How does an antibody grip a surface where greasy side chains sit among charged ones? The site on this bacterial DUF433 domain-containing protein is mostly helical and mixes leucines and aromatic rings with glutamates, arginine and lysine. A binder has to cover the nonpolar patches without leaving buried charges unpaired.

Target: MERTKVKQRHPLIVKRRDICGGRPTIAGTRIKVSQIVLEYEHLGWTPDEIVRAHPHLTLSQIHAALAYYYDHPEEINEEMRESEELVESLKGEYAKRPTAEAV

Starting antibody Fv: VH: QVQLVQSGAEVKKPGASVKVSCKASGYTKNILAMNWVRQAPGQGLEWIGWILVSGDLTKYNEKFKGRVTMTRDTSISTAYMELSRLRSDDTAVYYCATHNVKDLFSLGYWGQGTLVTVSS VL: DIQMTQSPSSLSASVGDRVTITCKASQNVGSFVAWFQQKPGKAPKALIYSASYLQSGVPSRFSGSGSGTDFTLTISSLQPEDFATYYCQQHRGGRVTFGQGTKLEIK

Computed backbone of the complex, before any changes:
């Protein structure tokens, strides 16, 4: 039996038209993969620091977002290059220090 | 679309501190971080660190950790870099730089540079 | 720390020549590489971002390529105004490192 590539490699990552314009997000949240990538690759945060900044997320979800990015780097990089909204959202989020989960 | 204007040249003695300012104007709402980079005479570019323009988070080059402090004042769109315990090999042009609005990966806007001279 | 090693340190070329400058990273930096041009007495000017994307307003004779550890900047047809020093820069993991620079002389 000839083996084809596994089609569903990222079950924790979804693209829903009504969530963030169909951009890749962590399933069950509105957290974009691109935000996790910016925090990890560009701000240099560890997965533990990212979880502390997003207390409703698990390490499994953080690593799932990063795994999606490494399989689809061009898609996520293009999103970050074009997203003025990402910058404004993060500036608002980083100015606030949530004491509980942010939704 | 963004202009970065830095404070004027400084002459310092060894052991002193220097604080360089960088004022941003134009389309500044999309600036996430301000970077500082220096260039000693006849030498290459050396990254010092960055500060987020909100939230006060910083990242420093380990070479300067313990001697550098980056701050900002959002009310006047100004970032600051202070380097302490100066020595003669800190003589350099100090630049502030930030990303453009369409690319968070590259330093698309640079200040004019601030010459800091450290001499006995 | 990630080191960026440029080669050559300097080169001379004639107008119209194709020029290639290389940069090697000491570890995988993905595509988190930019290229800069600097003329004497001036601040650096961004040319390339994300390894291969041309910065707005930069002539199309400039191009970048590479990923991982090996990167190149190419000027397809050298112009007199391209006399400058060129730097590569990596920014993976929130830390920035520049290459040592390549001085390009027009001859």
């Amino acid at each position: 039996m000839e083996r084809t590539k596994v089609k569903q490699r990222h079950p924790l990552i979804v693209k829903r038209r009504d969530i963030c314009g169909g951009r890749p997000t962590i399933a069950g949240t509105r957290i974009k993969v691109s935000q996790i990538v910016l925090e990890y690759e560009h701000l240099g945060w560890t997965p533990d620091e990212i979880v502390r900044a997003h207390p409703h997320l698990t390490l499994s979800q953080i690593h799932a977002a990063l795994a999606y990015y490494y399989d689809h780097p061009e898609e996520i990089n293009e999103e970050m290059r074009e997203s003025e909204e990402l910058v404004e959202s993060l500036k608002g989020e980083y100015a606030k220090r949530p004491t509980a989960e942010a939704v | 679309q963004v202009q970065l204007v830095q404070s004027g040249a400084e002459v310092k003695k060894p052991g002193a501190s220097v604080k360089v300012s960088c004022k941003a104007s134009g389309y500044t709402k999309n600036i996430l971080a301000m970077n500082w980079v220096r260039q000693a005479p006849g030498q290459g570019l050396e990254w010092i660190g960055w500060i987020l323009v909100s939230g006060d988070l910083t990242k420093y080059n380990e070479k300067f950790k313990g001697r550098v402090t980056m701050t900002r004042d959002t009310s006047i769109s100004t970032a600051y870099m202070e380097l302490s315990r100066l020595r003669s090999d800190d003589t350099a042009v100090y630049y502030c730089a930030t990303h453009n609005v369409k690319d968070l990966f590259s330093l698309g806007y640079w200040g004019q540079g601030t010459l800091v001279t450290v001499s006995s | 720390d990630i080191q960026m090693t440029q080669s050559p340190s300097s080169l001379s070329a004639s107008v119209g020549d194709r020029v290639t400058i290389t940069c090697k990273a000491s570890q995988n930096v993905g595509s988190f590489v930019a290229w800069f041009q600097q003329k004497p007495g001036k601040a650096p000017k961004a040319l390339i971002y994300s390894a291969s994307y041309l910065q707005s307003g930069v002539p199309s004779r400039f191009s970048g390529s590479g990923s991982g550890t090996d990167f190149t900047l190419t000027i397809s047809s050298l112009q007199p105004e391209d006399f400058a020093t060129y730097y590569c820069q990596q920014h993976r993991g929130g830390r920035v490192t520049f290459g040592q620079g390549t001085k390009l002389e027009i001859k």

All structures and binding effects here are computed predictions, not laboratory measurements. H: and L: mark the antibody's heavy and light chains, each numbered sequentially, and unprefixed residues belong to the target. Each round edits the parent sequence, the best design so far.

## Round 1: H:32, H:54, H:104, L:53

What comes of changing H:leucine 32 to proline, H:serine 54 to threonine, H:leucine 104 to isoleucine and L:tyrosine 53 to phenylalanine?

Result: A much poorer predicted binder, so the parent sequence stays. H:Pro32 loses the packing against Leu38, H:Ile104 only grazes Val87, and L:Phe53 lacks the hydroxyl that hydrogen-bonded to Arg81. H:Thr54 gains packing on Lys91, but the antibody shifts, and no single edit can be blamed.

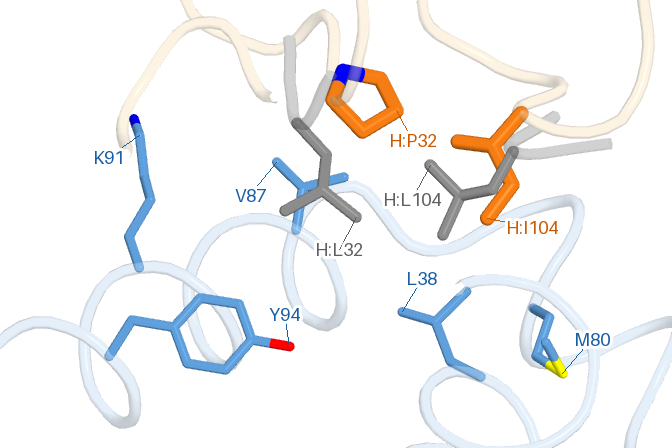
H:Leu104 to isoleucine and H:Leu32 to proline near Leu38 and Val87, with old side chains gray, new ones orange and target residues blue. Only one of the repeated predictions is pictured each time, with dashes for its possible hydrogen bonds; the text counts only contacts that most of the models share.

## Round 2: H:57, H:59, H:105, L:93

How about H:leucine 57 to tyrosine, H:lysine 59 to leucine, H:phenylalanine 105 to glutamine and L:glycine 93 to leucine?

Result: The set is predicted to impair binding severely and is dropped. No reliable complex emerges. In the parent sequence, H:Leu57 rests on Trp45, H:Phe105 covers His42 and Met80, and L:Gly93 bonds backbone to backbone with Glu41, so several contacts are at risk together.

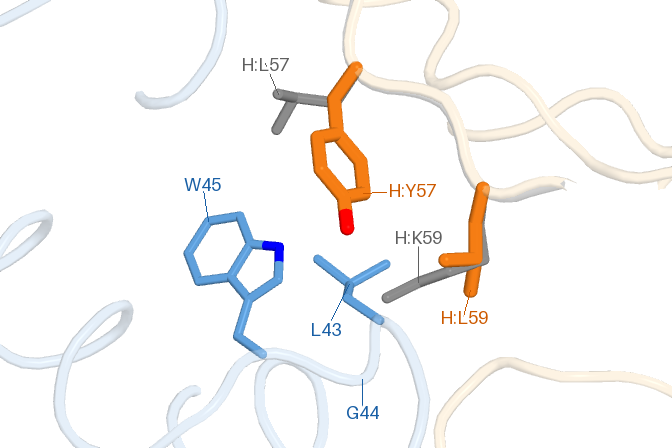
H:Leu57 to tyrosine and H:Lys59 to leucine, overlaid on the earlier pose near Leu43, Gly44 and Trp45.

## Round 3: H:57

What does H:leucine 57 to glutamate do alone?

Result: It gives a better predicted binder and is carried forward. The leucine packed against Trp45, whereas the glutamate hardly reaches it, so the contacts do not explain the gain. Perhaps this position is exposed enough to suit a charged side chain.

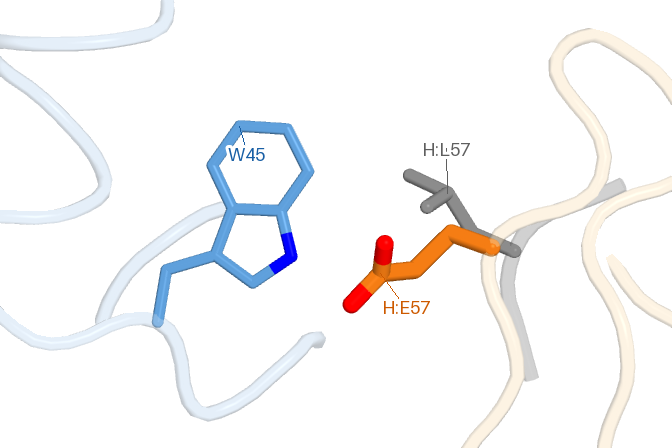
H:Leu57 to glutamate beside Trp45.

## Round 4: H:57, H:105, L:32, L:93

What follows from H:glutamate 57 to valine, H:phenylalanine 105 to isoleucine, L:phenylalanine 32 to leucine and L:glycine 93 to serine?

Result: This variant is a far poorer predicted binder and is discarded. Both rings packed on His42, and neither smaller replacement does. The antibody moves, with L:Ser93 bonding to the backbone of Gly44 instead of Glu41 and H:Val57 meeting Ala102.

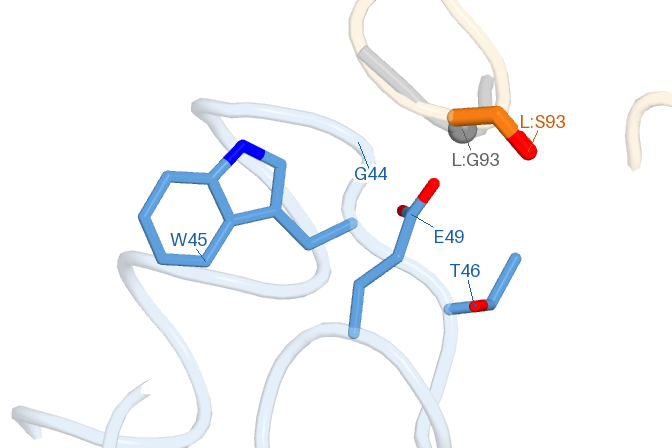
L:Gly93 to serine near Gly44 and Trp45, with the old binder overlaid on the new pose.

## Round 5: H:54, L:30

What happens with H:serine 54 to glycine and L:glycine 30 to isoleucine?

Result: The pair is predicted to improve binding and joins the parent sequence. H:Gly54 gives up serine's packing and hydrogen bond at Lys91, while L:Ile30 brushes Glu41 and Tyr70. Elsewhere, H:Leu32 gains Leu43 and H:Leu104 settles against Asn77 and Arg81. That new packing may outweigh the lost bonds to Lys91, though neither edit is tested alone.

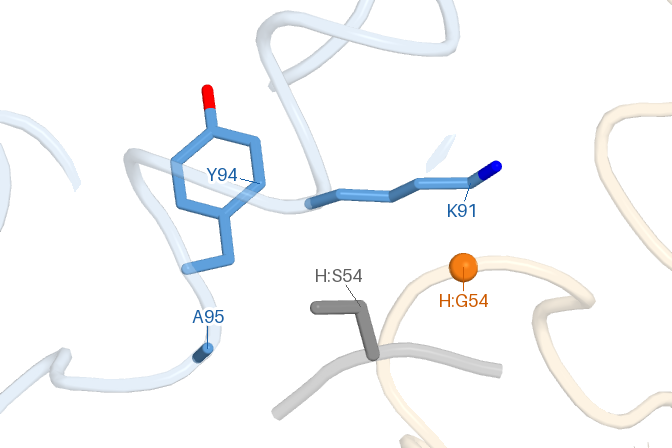
H:Ser54 to glycine near Lys91, Tyr94 and Ala95.

## Round 6: H:31, H:104

How does the design respond to H:isoleucine 31 to aspartate and H:leucine 104 to arginine?

Result: Both are rejected, as the variant is a much poorer predicted binder with no dependable pose. H:Ile31 lay close to Val87, and H:Leu104 packed on Asn77 and Arg81. Acid beside a valine, or arginine beside another arginine, could plausibly be costly.

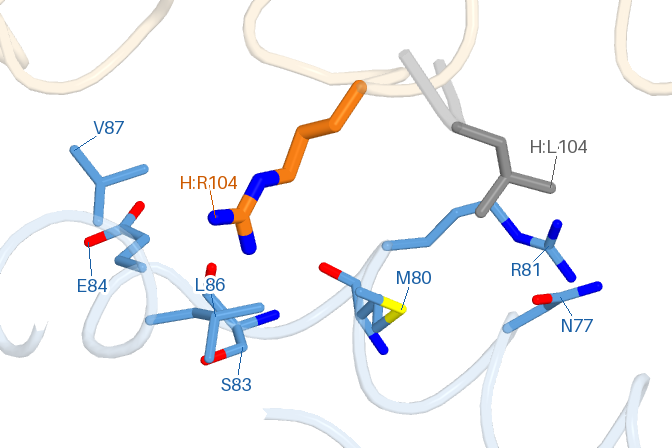
H:Leu104 to arginine, overlaid on the earlier pose near Asn77, Met80 and Arg81.

## Round 7: H:105

What is the effect of H:phenylalanine 105 to leucine?

Result: On its own it is predicted to impair binding, and the parent sequence stands. The ring spanned Leu38, His42 and Met80, while leucine reaches only His42. In this setting, the lost coverage seems to outweigh a new salt bridge between H:Lys102 and Glu84.

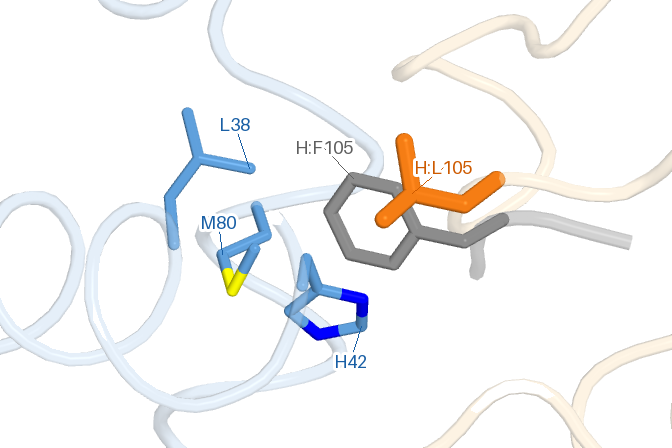
H:Phe105 to leucine among Leu38, His42 and Met80.

## Round 8: L:93

And L:glycine 93 to asparagine?

Result: Predicted binding is essentially unchanged, so glycine stays. Asparagine keeps the backbone pairing with Glu41 and adds hydrogen bonding to the same residue. Such bonds may merely replace those made with water, and some heavy-chain packing is traded as well.

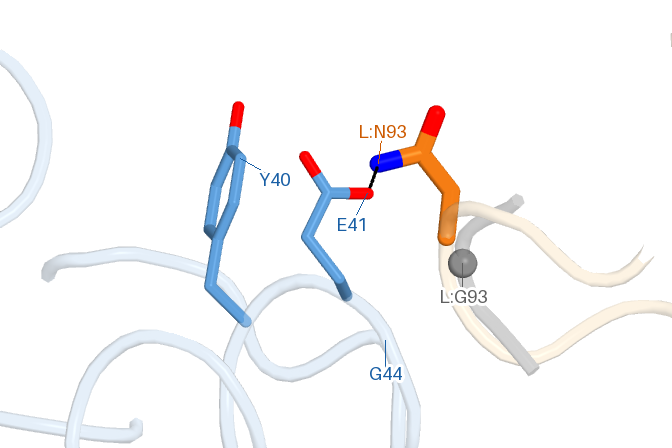
L:Gly93 to asparagine beside Tyr40, Glu41 and Gly44.

## Round 9: H:54, L:32, L:53, L:92

What about H:glycine 54 to lysine, L:phenylalanine 32 to glutamate, L:tyrosine 53 to arginine and L:arginine 92 to asparagine?

Result: Together they are predicted to impair binding greatly, and none is kept. L:Glu32 hydrogen-bonds to Tyr69 but abandons the packing on Glu41 and His42, while L:Asn92 reduces a salt bridge with Glu41 to a hydrogen bond. L:Arg53 loses tyrosine's bond to Glu74 and lies against the like-charged Arg81. H:Lys54 makes little contact, and the pose changes.

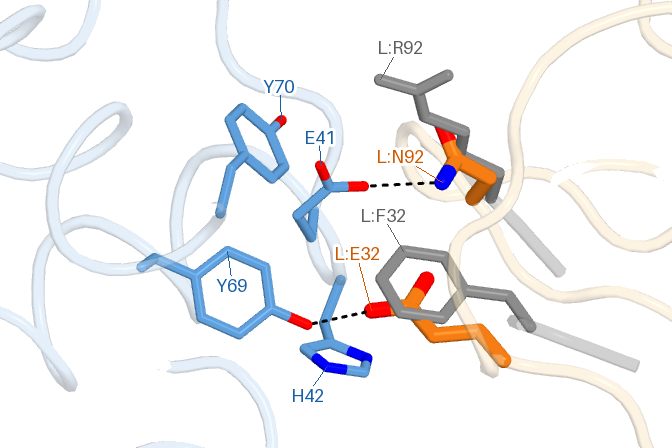
L:Phe32 to glutamate and L:Arg92 to asparagine near Glu41, His42 and Tyr69.

## Round 10: H:55, H:99, H:105, L:53

How do H:glycine 55 to threonine, H:histidine 99 to glycine, H:phenylalanine 105 to leucine and L:tyrosine 53 to arginine fare together?

Result: The combination is a better predicted binder and becomes the parent sequence. L:Arg53 replaces a hydrogen bond to Glu74 with salt bridges to Glu74 and Glu78, which may offset the nearby Arg81. H:Thr55 skims Leu90, and H:99 has no steady target contact before or after. H:Leu105 again packs only on His42, but H:Leu32 now covers Leu38 and H:Leu52 takes over Leu43.

The H:105 and L:53 edits both appeared in poorer variants, so context evidently matters, and credit belongs to the group.

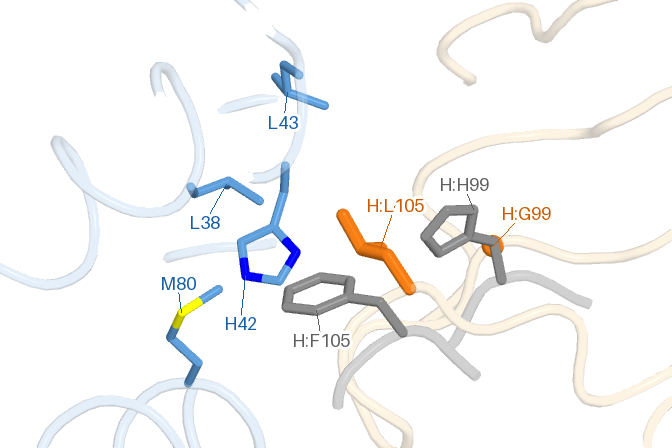
H:Phe105 to leucine and H:His99 to glycine, shown with Leu38, His42, Leu43 and Met80.

## Round 11: L:31

Does L:serine 31 to threonine matter?

Result: It leaves predicted binding about the same and is not adopted. Neither side chain has a lasting contact with the target, so the added methyl group probably has nothing to press against.

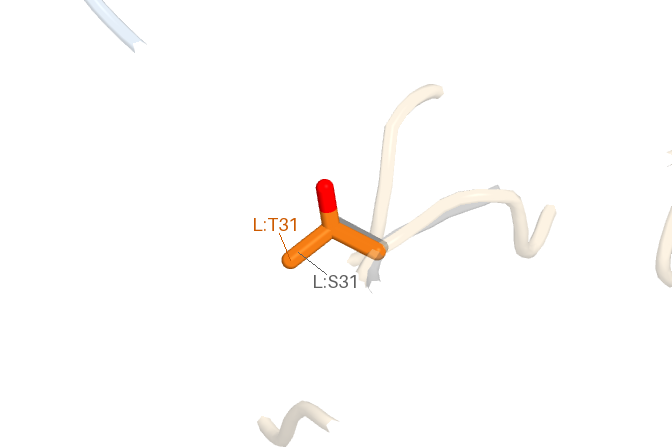
L:Ser31 to threonine, with no target residue close enough to draw.

## Round 12: L:31, L:93

What if L:serine 31 to threonine accompanies L:glycine 93 to asparagine?

Result: Predicted binding holds level, and the parent sequence remains. L:Thr31 stays clear of the target. L:Asn93 preserves the backbone pairing and adds hydrogen bonds to Glu41 and the Tyr40 backbone, again without evident benefit.

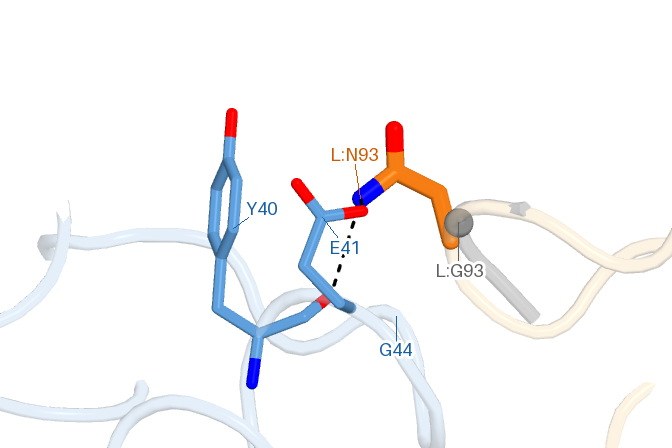
L:Gly93 to asparagine near Tyr40 and Glu41.

## Round 13: H:102

What does H:lysine 102 to alanine change?

Result: The alanine variant is a poorer predicted binder, so lysine is retained. Hydrogen bonds with Arg81 give way to packing on Met80 and Arg81. Meanwhile H:Leu104 moves from Asn77 and Arg81 to Leu38 and His42, and H:Leu105 loses His42. The lysine's bonds may hold this loop in place.

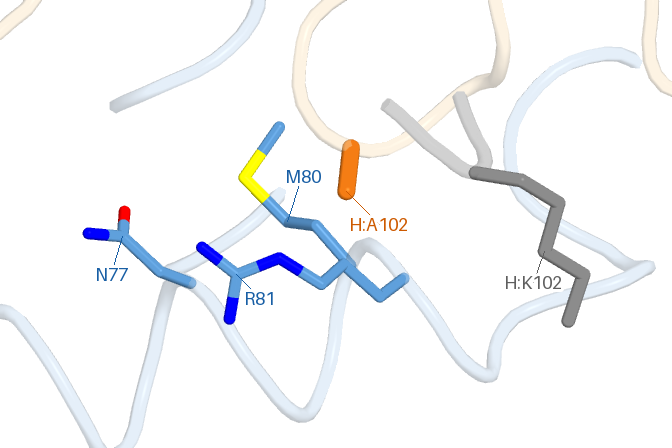
H:Lys102 to alanine near Asn77, Met80 and Arg81, with the old binder overlaid on the new pose.

## Round 14: H:101, L:32

Where do H:valine 101 to glutamate and L:phenylalanine 32 to tyrosine lead?

Result: These edits are predicted to impair binding and are set aside. L:Tyr32 keeps the ring's packing and adds hydrogen bonds to His42 and Tyr69. H:Glu101, however, loses valine's contact with Val87, and the links from H:Leu32 to Leu38 and H:Lys102 to Arg81 disappear. The glutamate looks the likelier cause, though it is not isolated.

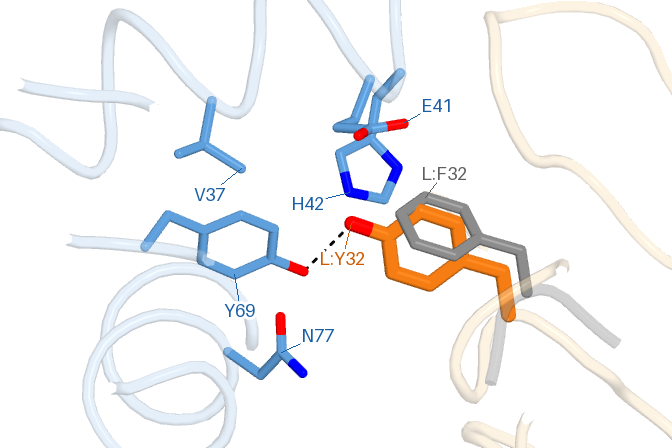
L:Phe32 to tyrosine near Glu41, His42 and Tyr69.

## Round 15: L:94

What happens on changing L:glycine 94 to phenylalanine?

Result: This single edit yields a far poorer predicted binder, with no convincing pose, and glycine stays. Its backbone bonds to that of His42, a close approach that may leave no room for a ring or require a bend that glycine adopts more easily.

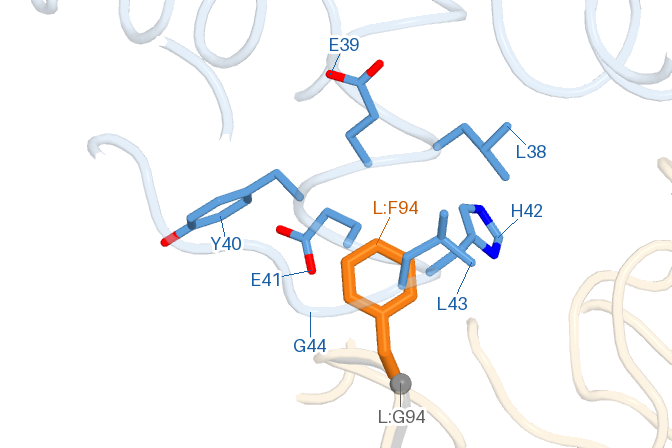
L:Gly94 to phenylalanine, overlaid on the earlier pose near Glu41, His42 and Leu43.

## What this target wants

The best design is the one from round 10, a much better predicted binder than the start, with a confidently modelled interface. It carries H:Gly54, H:Thr55, H:Glu57, H:Gly99, H:Leu105, L:Ile30 and L:Arg53.

Final sequence: VH: QVQLVQSGAEVKKPGASVKVSCKASGYTKNILAMNWVRQAPGQGLEWIGWILVGTDETKYNEKFKGRVTMTRDTSISTAYMELSRLRSDDTAVYYCATGNVKDLLSLGYWGQGTLVTVSS VL: DIQMTQSPSSLSASVGDRVTITCKASQNVISFVAWFQQKPGKAPKALIYSASRLQSGVPSRFSGSGSGTDFTLTISSLQPEDFATYYCQQHRGGRVTFGQGTKLEIK

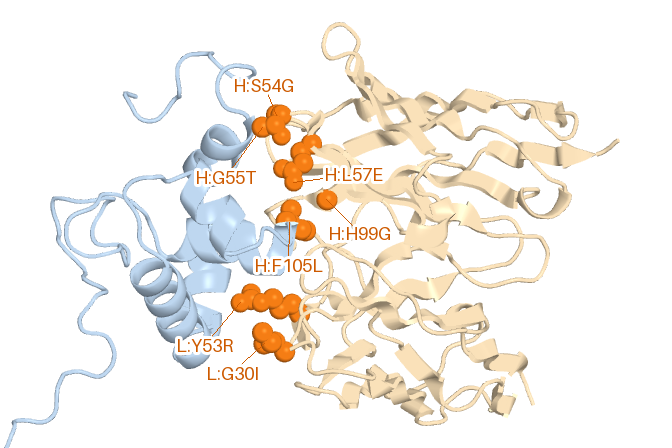
The final complex, with the target pale blue, the binder pale orange and side chains that differ from the start as orange spheres.

The predictions favor a close fit around Glu41 and His42: backbone bonds from L:Gly93 and L:Gly94, a ring at L:32, a salt bridge from L:Arg92 and nonpolar packing from H:105. Around this, they favor hydrophobic side chains, with H:Leu32 on Leu38, Val87 and Leu90, H:Trp50 and H:Leu52 on Leu43, H:Val101 on Val87, H:Leu104 on Asn77 and Arg81, and L:Ile30 on Tyr70.

Charged residues do well where they find partners. In the final model, L:Arg53 pairs with Glu74 and Glu78, H:Lys29 pairs with Glu84, H:Lys102 hydrogen-bonds with Arg81, and H:Glu57 hydrogen-bonds to Trp45.

The predictions argue against bulk at L:94, trimming H:102 to alanine, and shrinking H:105 without accompanying changes. They also caution against charges at the packing positions H:101, H:104 and L:32, although those are tested only in combination. Extra hydrogen bonds at L:93 bring no predicted gain.